Student: The target is a co-chaperone DjlA N-terminal domain-containing protein from Synechococcus: METGTAFAAIALAAVASDGVCTREEARALRRELEFRYPYTHMDESAMGTLFDQLLRRIREDGHGDLLTEAAGALDHQQQLTAFAVACNLVRSDYRTTPEEEAFLEDLARAMDLDAADRKTIPHVLTILYRDALQPHPASTGTAG

The starting binder is a nanobody, numbered sequentially along its chain: EVQLVESGGGLVQAGGSLRLSCVASGITSGSSFAAWYRQPPGNERDWVATIIPDLIFYADSVKGRFTVSRDNAKNTLYLQMNSLEPEDTATYYCWDFRHGIWGQGTLVTVSS

The two are predicted to dock like this:
Amino acid sequence: METGTAFAAIALAAVASDGVCTREEARALRRELEFRYPYTHMDESAMGTLFDQLLRRIREDGHGDLLTEAAGALDHQQQLTAFAVACNLVRSDYRTTPEEEAFLEDLARAMDLDAADRKTIPHVLTILYRDALQPHPASTGTAG
Amino acid sequence: EVQLVESGGGLVQAGGSLRLSCVASGITSGSSFAAWYRQPPGNERDWVATIIPDLIFYADSVKGRFTVSRDNAKNTLYLQMNSLEPEDTATYYCWDFRHGIWGQGTLVTVSS
């Protein structure tokens, strides 16, 4: 499996993990891939063929064997980036379903991530994307 | 039971247009990943387009001529086919990721 296929497999499986994809998740998927090598050198048809093949594989075989194969095709630094991208994609609506939690656990296991990375990566993403400037309910004239 | 039913196929002159529909019955909520395929007579099924809600990819052979859209209120996926060519002659199928199912297909014949 090529590294570009492996990285895309992980990202796509993250948004497909519960069989339903929100508009925000789809936009996040595009954003995570479209500015990265090798996807910057792929036309829409090549990307579509890639996603079609991966979606069919996920639906027919589940994500388990796909994640194991994809993880094995990536080096450790690529695995950390792929895990961070997967965490970000499943958090795009600030909710994590049981299916999404199970997906991230399966992915972390397939990559043999240590406990520090499993904890630190989701934590940093929470810090980065929380609505930090939202007024606290007690500080506004509106009931919260 | 969930079923997909394609419709809107028929005979059309080259340069013409058709709009195919794929109606999902038994589906009550949510957007799903979906795709359009086509199978020319005597050939294998070819990929036409894939939809990840609001993210749509087209095969090079149909890009600029075909447009996919979805009406969630009707649970219907559409394929608008413009500037049809004889090479577009095929049975057209929709595929739904969430249920892993295909429709029975609708025949499109483009005469020169």
């Amino acid at each position: 499996m090529e590294t570009g296929t492996a990285f895309a497999a992980i990202a796509l499986a993250a948004v497909a993990s519960d069989g339903v994809c929100t508009r925000e998740e789809a936009r996040a998927l595009r954003r995570e891939l479209e500015f990265r090598y090798p996807y910057t050198h792929m036309d829409e048809s090549a990307m579509g063929t890639l996603f079609d093949q991966l979606l069919r594989r996920i639906r027919e075989d589940g994500h388990g064997d796909l994640l194991t194969e994809a993880a094995g095709a990536l080096d450790h630094q690529q695995q950390l980036t792929a895990f961070a991208v997967a965490c970000n994609l499943v958090r795009s609506d600030y909710r994590t379903t049981p299916e999404e939690e199970a997906f991230l656990e399966d992915l972390a296991r397939a990559m043999d991530l240590d406990a520090a990375d499993r904890k630190t990566i989701p934590h940093v993403l929470t810090i980065l994307y929380r609505d930090a400037l939202q007024p606290h309910p007690a500080s506004t004239g509106t009931a919260g | 039971e969930v079923q997909l039913v394609e419709s809107g196929g028929g005979l059309v002159q080259a340069g013409g247009s058709l709009r195919l529909s794929c109606v999902a019955s038994g589906i009550t909520s949510g957007s799903s990943f979906a795709a359009w395929y086509r199978q020319p007579p005597g050939n294998e099924r070819d990929w036409v387009a894939t939809i990840i809600p609001d993210l749509i990819f087209y095969a090079d052979s149909v890009k600029g001529r075909f447009t996919v859209s979805r009406d969630n209120a009707k649970n219907t996926l559409y394929l608008q086919m413009n500037s049809l060519e004889p090479e577009d002659t095929a049975t057209y199928y929709c595929w739904d990721f969430r249920h892993g199912i295909w429709g029975q297909g609708t025949l499109v014949t483009v005469s020169s």

Where does it sit?

Tutor: On a mostly helical surface, where target L12, A16, C21, A26, F51 and L55 form a hydrophobic patch bordered by charged residues such as R23, E44, D52 and R59. Every structure and outcome here is a computed prediction, untested by experiment.

Student: Would the T50K and P53N variant be a stronger or weaker candidate?

Tutor: Far weaker, the predictions say, with no reliable pose. In CDR2, T50 grazes target G48, D52 and L55, while P53 rests on target C21. Lysine may be too long there, or asparagine may loosen a turn that proline holds.

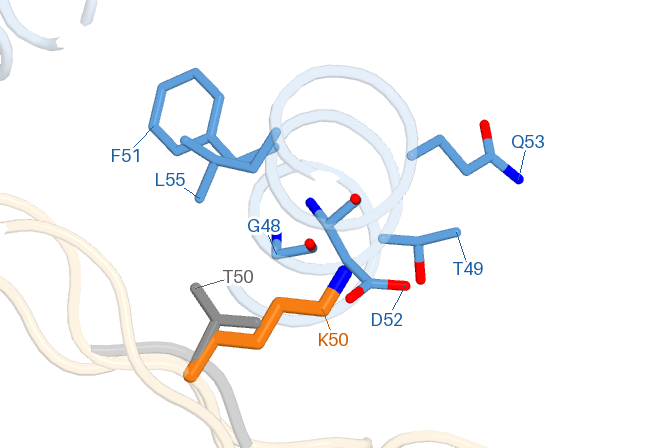
T50K overlaid on the parent's pose near target G48, D52 and L55, with the old side chain gray, the new orange and target residues blue. The close-ups each come from a single predicted structure, whose polar contacts are dashed; some don't hold up in repeat predictions, and the text doesn't count them.

Student: How would L55M with F57P change the interaction?

Tutor: It would weaken it greatly, leaving the predicted placement uncertain. Both are CDR2 positions: binder L55 leans on target R30, and F57 covers target E44, M47, G48 and F51. Proline cannot fill that space and may distort the strand, though methionine could share the blame.

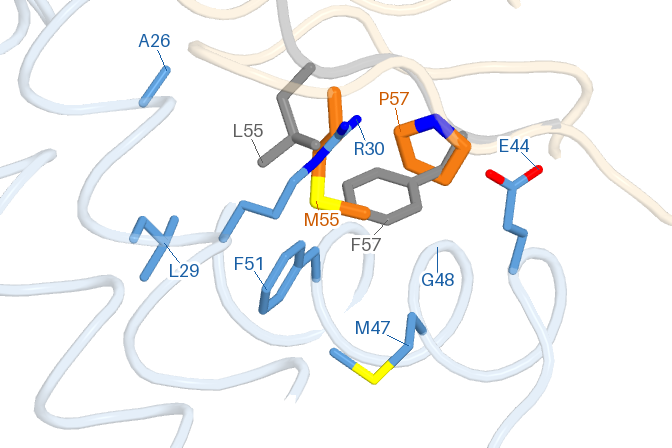
F57P and L55M overlaid on the parent's pose, near target R30, M47 and F51.

Student: Consider F33I with L55D. Does that raise, lower or preserve binding?

Tutor: It lowers predicted binding sharply, and no dependable pose emerges. F33 in CDR1 nestles against target L12, A16, C21 and L55, and isoleucine is smaller but still hydrophobic. Aspartate at binder 55 might pair with target R30, but gives up leucine's nonpolar surface. This variant cannot separate the effects.

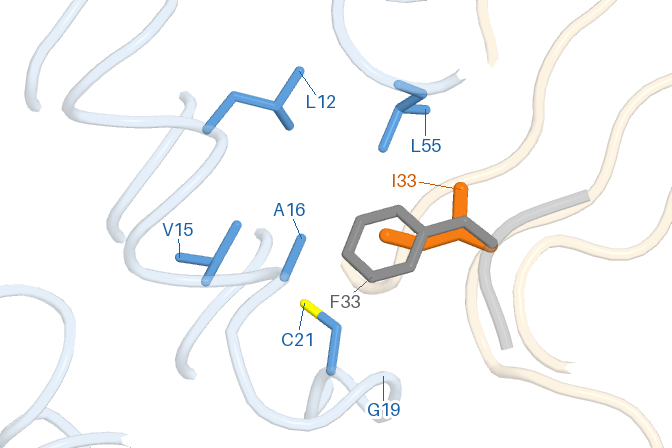
F33I overlaid on the parent's pose, beside target L12, A16, C21 and L55.

Student: Suppose someone swaps in S31D and H99F. Is that an upgrade?

Tutor: Yes, a predicted upgrade, and it becomes the parent sequence. S31 in CDR1 skims target V20 and C21, and aspartate also brushes T22. In CDR3, position 99 keeps its backbone hydrogen bond to target R59. An acid may suit this arginine-rich site, but such small contact changes don't explain the gain.

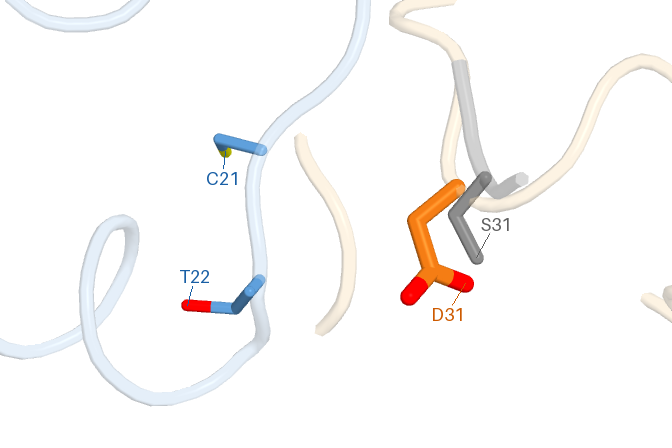
S31D beside target C21 and T22.

Student: Is F33G with Y58W a stronger or weaker candidate?

Tutor: Much weaker, it seems, with no trustworthy predicted arrangement. Glycine removes the side chain touching target V15, A16, C21 and L55, probably leaving a hollow. Y58 in CDR2 only skirts target E44 and S45, though tryptophan's bulk could also matter.

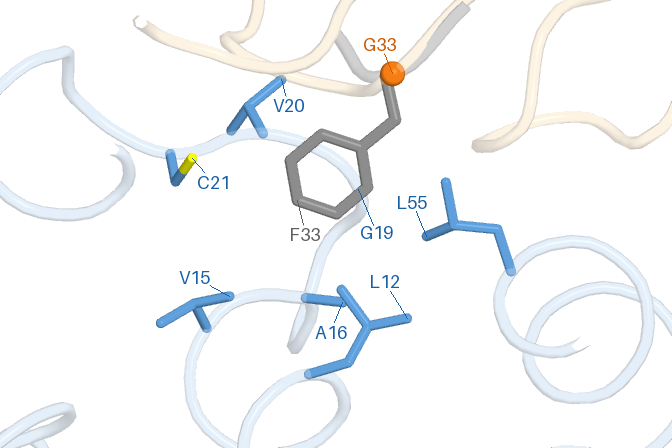
F33G overlaid on the parent's pose, near target V15, A16, C21 and L55.

Student: How would S29L and R98Y affect the interaction?

Tutor: They would weaken it severely, and the predicted pose becomes doubtful. S29 in CDR1 has no consistent target contact, and R98 in CDR3 only grazes target V20 and R59, so the contacts offer little explanation. More hydrophobic side chains might reshape these loops.

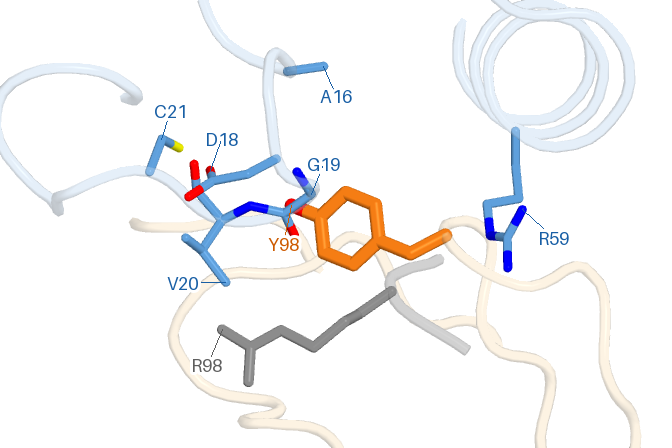
R98Y overlaid on the parent's pose, near target V20 and R59.

Student: Do D31L and F57N raise, lower or preserve binding?

Tutor: They lower it steeply in the predictions, with no settled placement. Leucine removes the acid near target T22. Asparagine puts a short polar group where a ring covers target M47, G48 and F51, plausibly the greater loss.

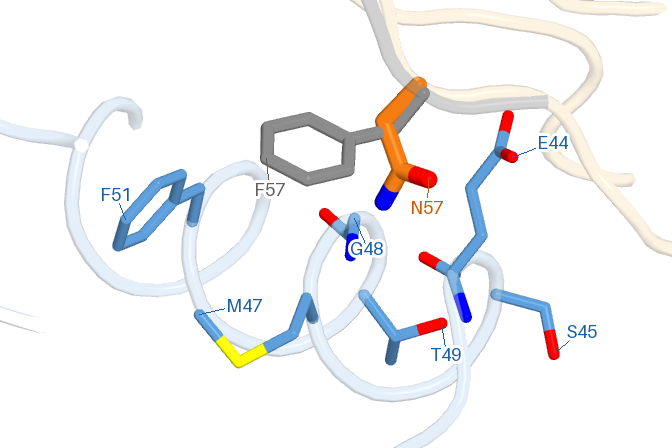
F57N overlaid on the parent's pose, facing target E44, M47, G48 and F51.

Student: Would D31S with P53G be an upgrade?

Tutor: No, a large predicted downgrade, without a credible pose. Serine at 31 already works in the starting design, so suspicion falls on glycine. It removes proline's contact with target C21 and R23 and probably makes CDR2 floppier.

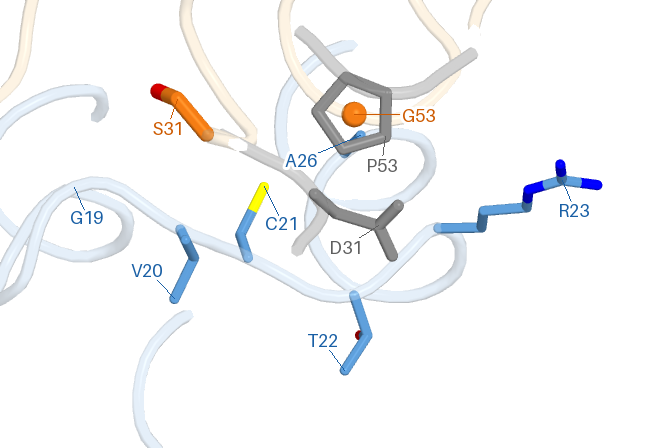
P53G and D31S overlaid on the parent's pose, near target C21, T22 and R23.

Student: Does L55F with F57I make a stronger or weaker candidate?

Tutor: A far weaker one, as predicted, and its position on the target is unresolved. Both swaps stay hydrophobic, so shape may matter. Phenylalanine could crowd target R30, while branched isoleucine lacks a flat face to lay over target G48.

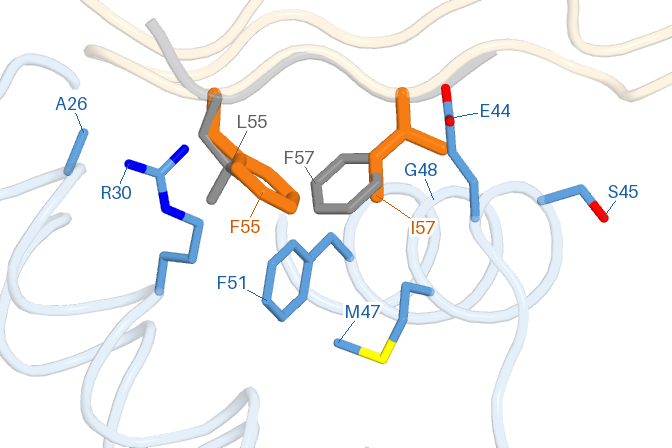
F57I and L55F overlaid on the parent's pose, near target R30, G48 and F51.

Student: What would S32R with F57N do to the interaction?

Tutor: Weaken it heavily, with no convincing predicted pose. S32 in CDR1 lies just against target G19, where arginine may not fit. Position 57 again loses its ring, and a repeated failure with a different partner swap points toward that loss.

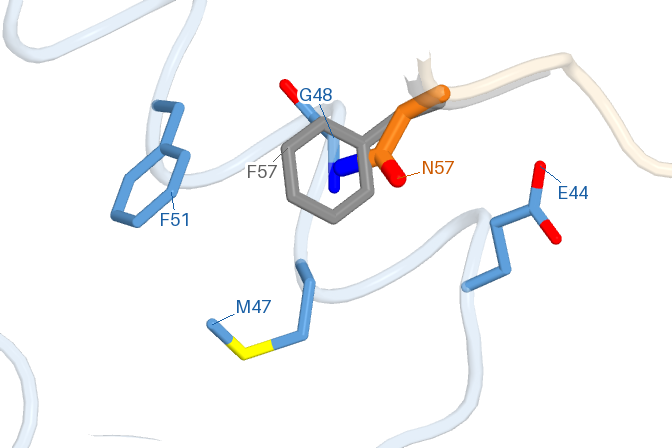
F57N overlaid on the parent's pose, beside target M47, G48 and F51.

Student: Consider A35L and D54H. Is binding raised, lowered or preserved?

Tutor: Greatly lowered, by prediction, and the pose is unreliable. D54 in CDR2 lies against target R23 and R27, forming a salt bridge with R27 that histidine cannot replace. A35, ending CDR1, only grazes target D52, and leucine may crowd that spot.

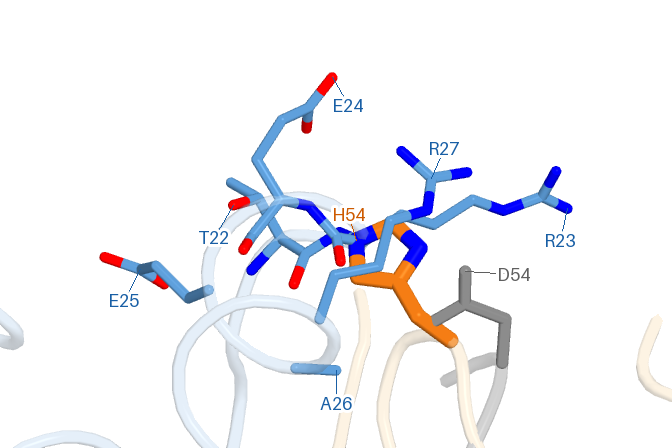
D54H overlaid on the parent's pose, near target R23 and R27.

Student: Suppose P53W and F97V go in. An upgrade?

Tutor: No, a steep predicted downgrade, again without a firm pose. F97 in CDR3 sits among target A16, L55, I58 and R59, a space valine probably underfills. Tryptophan may meanwhile overfill proline's place by target C21 and R23.

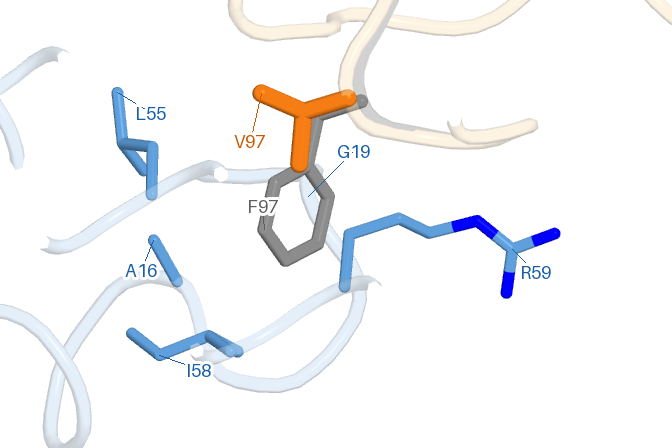
F97V among target A16, L55, I58 and R59.

Student: Would F57Y with R98K be stronger or weaker?

Tutor: Stronger, the predictions suggest, so both enter the parent sequence. Tyrosine keeps the ring against target E44, M47, G48 and F51. K98 stays positive and makes a backbone hydrogen bond to target R59, which R98 only grazes. Either swap could supply the gain.

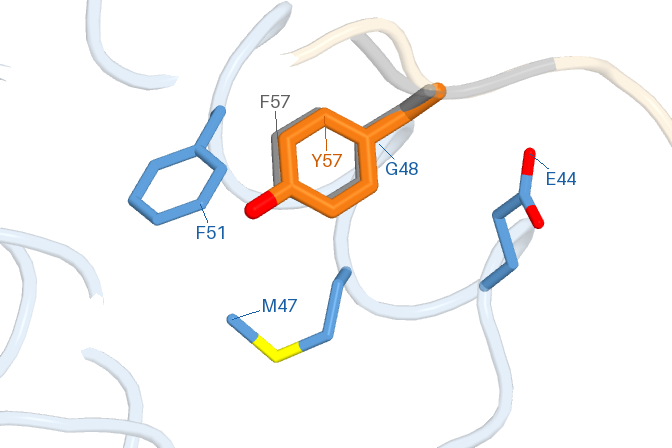
F57Y against target E44, M47, G48 and F51.

Student: How would F33I with F99H change things?

Tutor: It would strengthen the predicted interaction, giving a new parent sequence. Isoleucine keeps target C21 and L55 but loses L12 and A16. The restored H99 merely brushes target R59, without the hydrogen bond. Elsewhere, binder D31 settles onto target T22, I52 onto target L55 and K98 onto target G19, while W47 leaves target S45.

Perhaps the smaller side chain lets the loops sit closer. Since isoleucine is tolerated here, L55D looks the likelier cause of the earlier F33I variant's failure, although the parent differs.

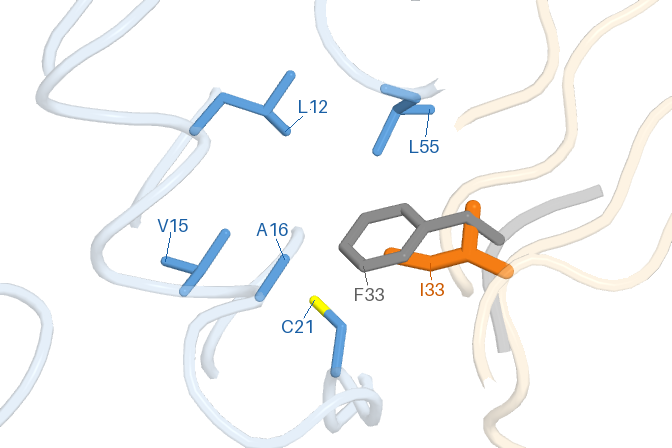
F33I beside target L12, A16, C21 and L55.

Student: Consider I52L with G100Y. Do they raise, lower or preserve binding?

Tutor: They lower predicted binding substantially. I52 in CDR2 fits against target A26, F51 and L55, whereas leucine only skims A26. In CDR3, G100 grazes target R59, and tyrosine just brushes target I58 and H63. Binder D31, Y37 and L55 also lose their packing against target T22, D52 and A26, respectively. Altered branching or added bulk may be shifting the whole nanobody.

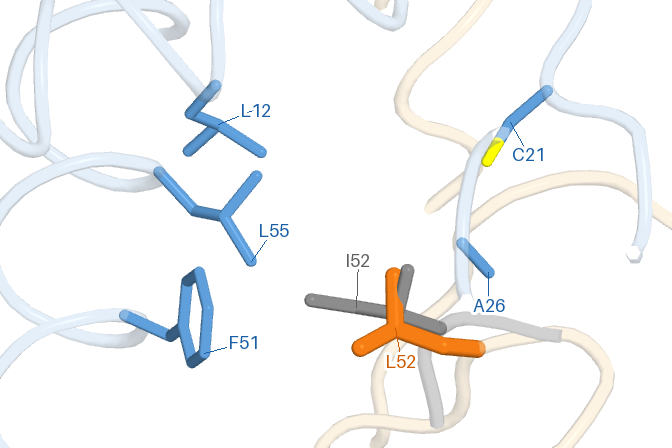
I52L near target A26, F51 and L55.

Student: Which design is best overall?

Tutor: The one carrying S31D, F33I, F57Y and R98K, predicted to be far better than the start, with a confidently modelled interface: EVQLVESGGGLVQAGGSLRLSCVASGITSGDSIAAWYRQPPGNERDWVATIIPDLIYYADSVKGRFTVSRDNAKNTLYLQMNSLEPEDTATYYCWDFKHGIWGQGTLVTVSS

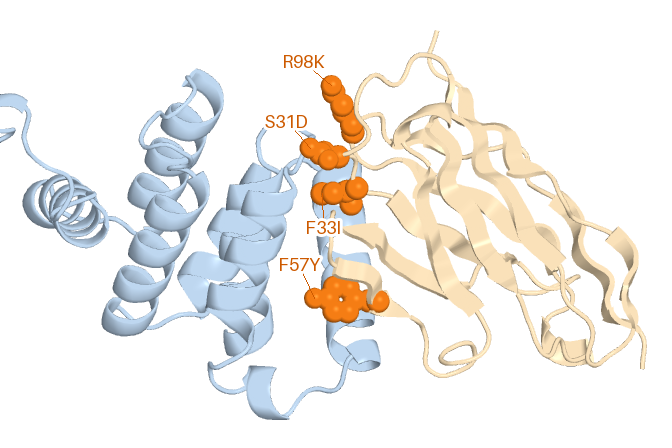
The final complex, with the target pale blue, the binder pale orange and side chains that differ from the start as orange spheres.

Student: So what does this target want?

Tutor: The predictions favor well-fitted hydrophobic side chains at the center: isoleucine or phenylalanine at binder 33, isoleucine at 52, proline at 53 and leucine at 55. They also favor an aromatic ring at binder 57 over target G48 and F51, and F97 beside target I58 and R59.

At the rim they favor acids, with binder D31 pairing with target R23 and D54 with target R23 and R27. Binder Y37 hydrogen-bonds to target D52, W47 covers target G48, K63 pairs with target E44 and W95 lies on target L55, R56 and R59, though none of these is varied.

They disfavor losing the ring at binder 57 or 97, emptying 33, replacing P53 or removing D54's charge. Because every swap comes paired, each single-position preference remains an inference.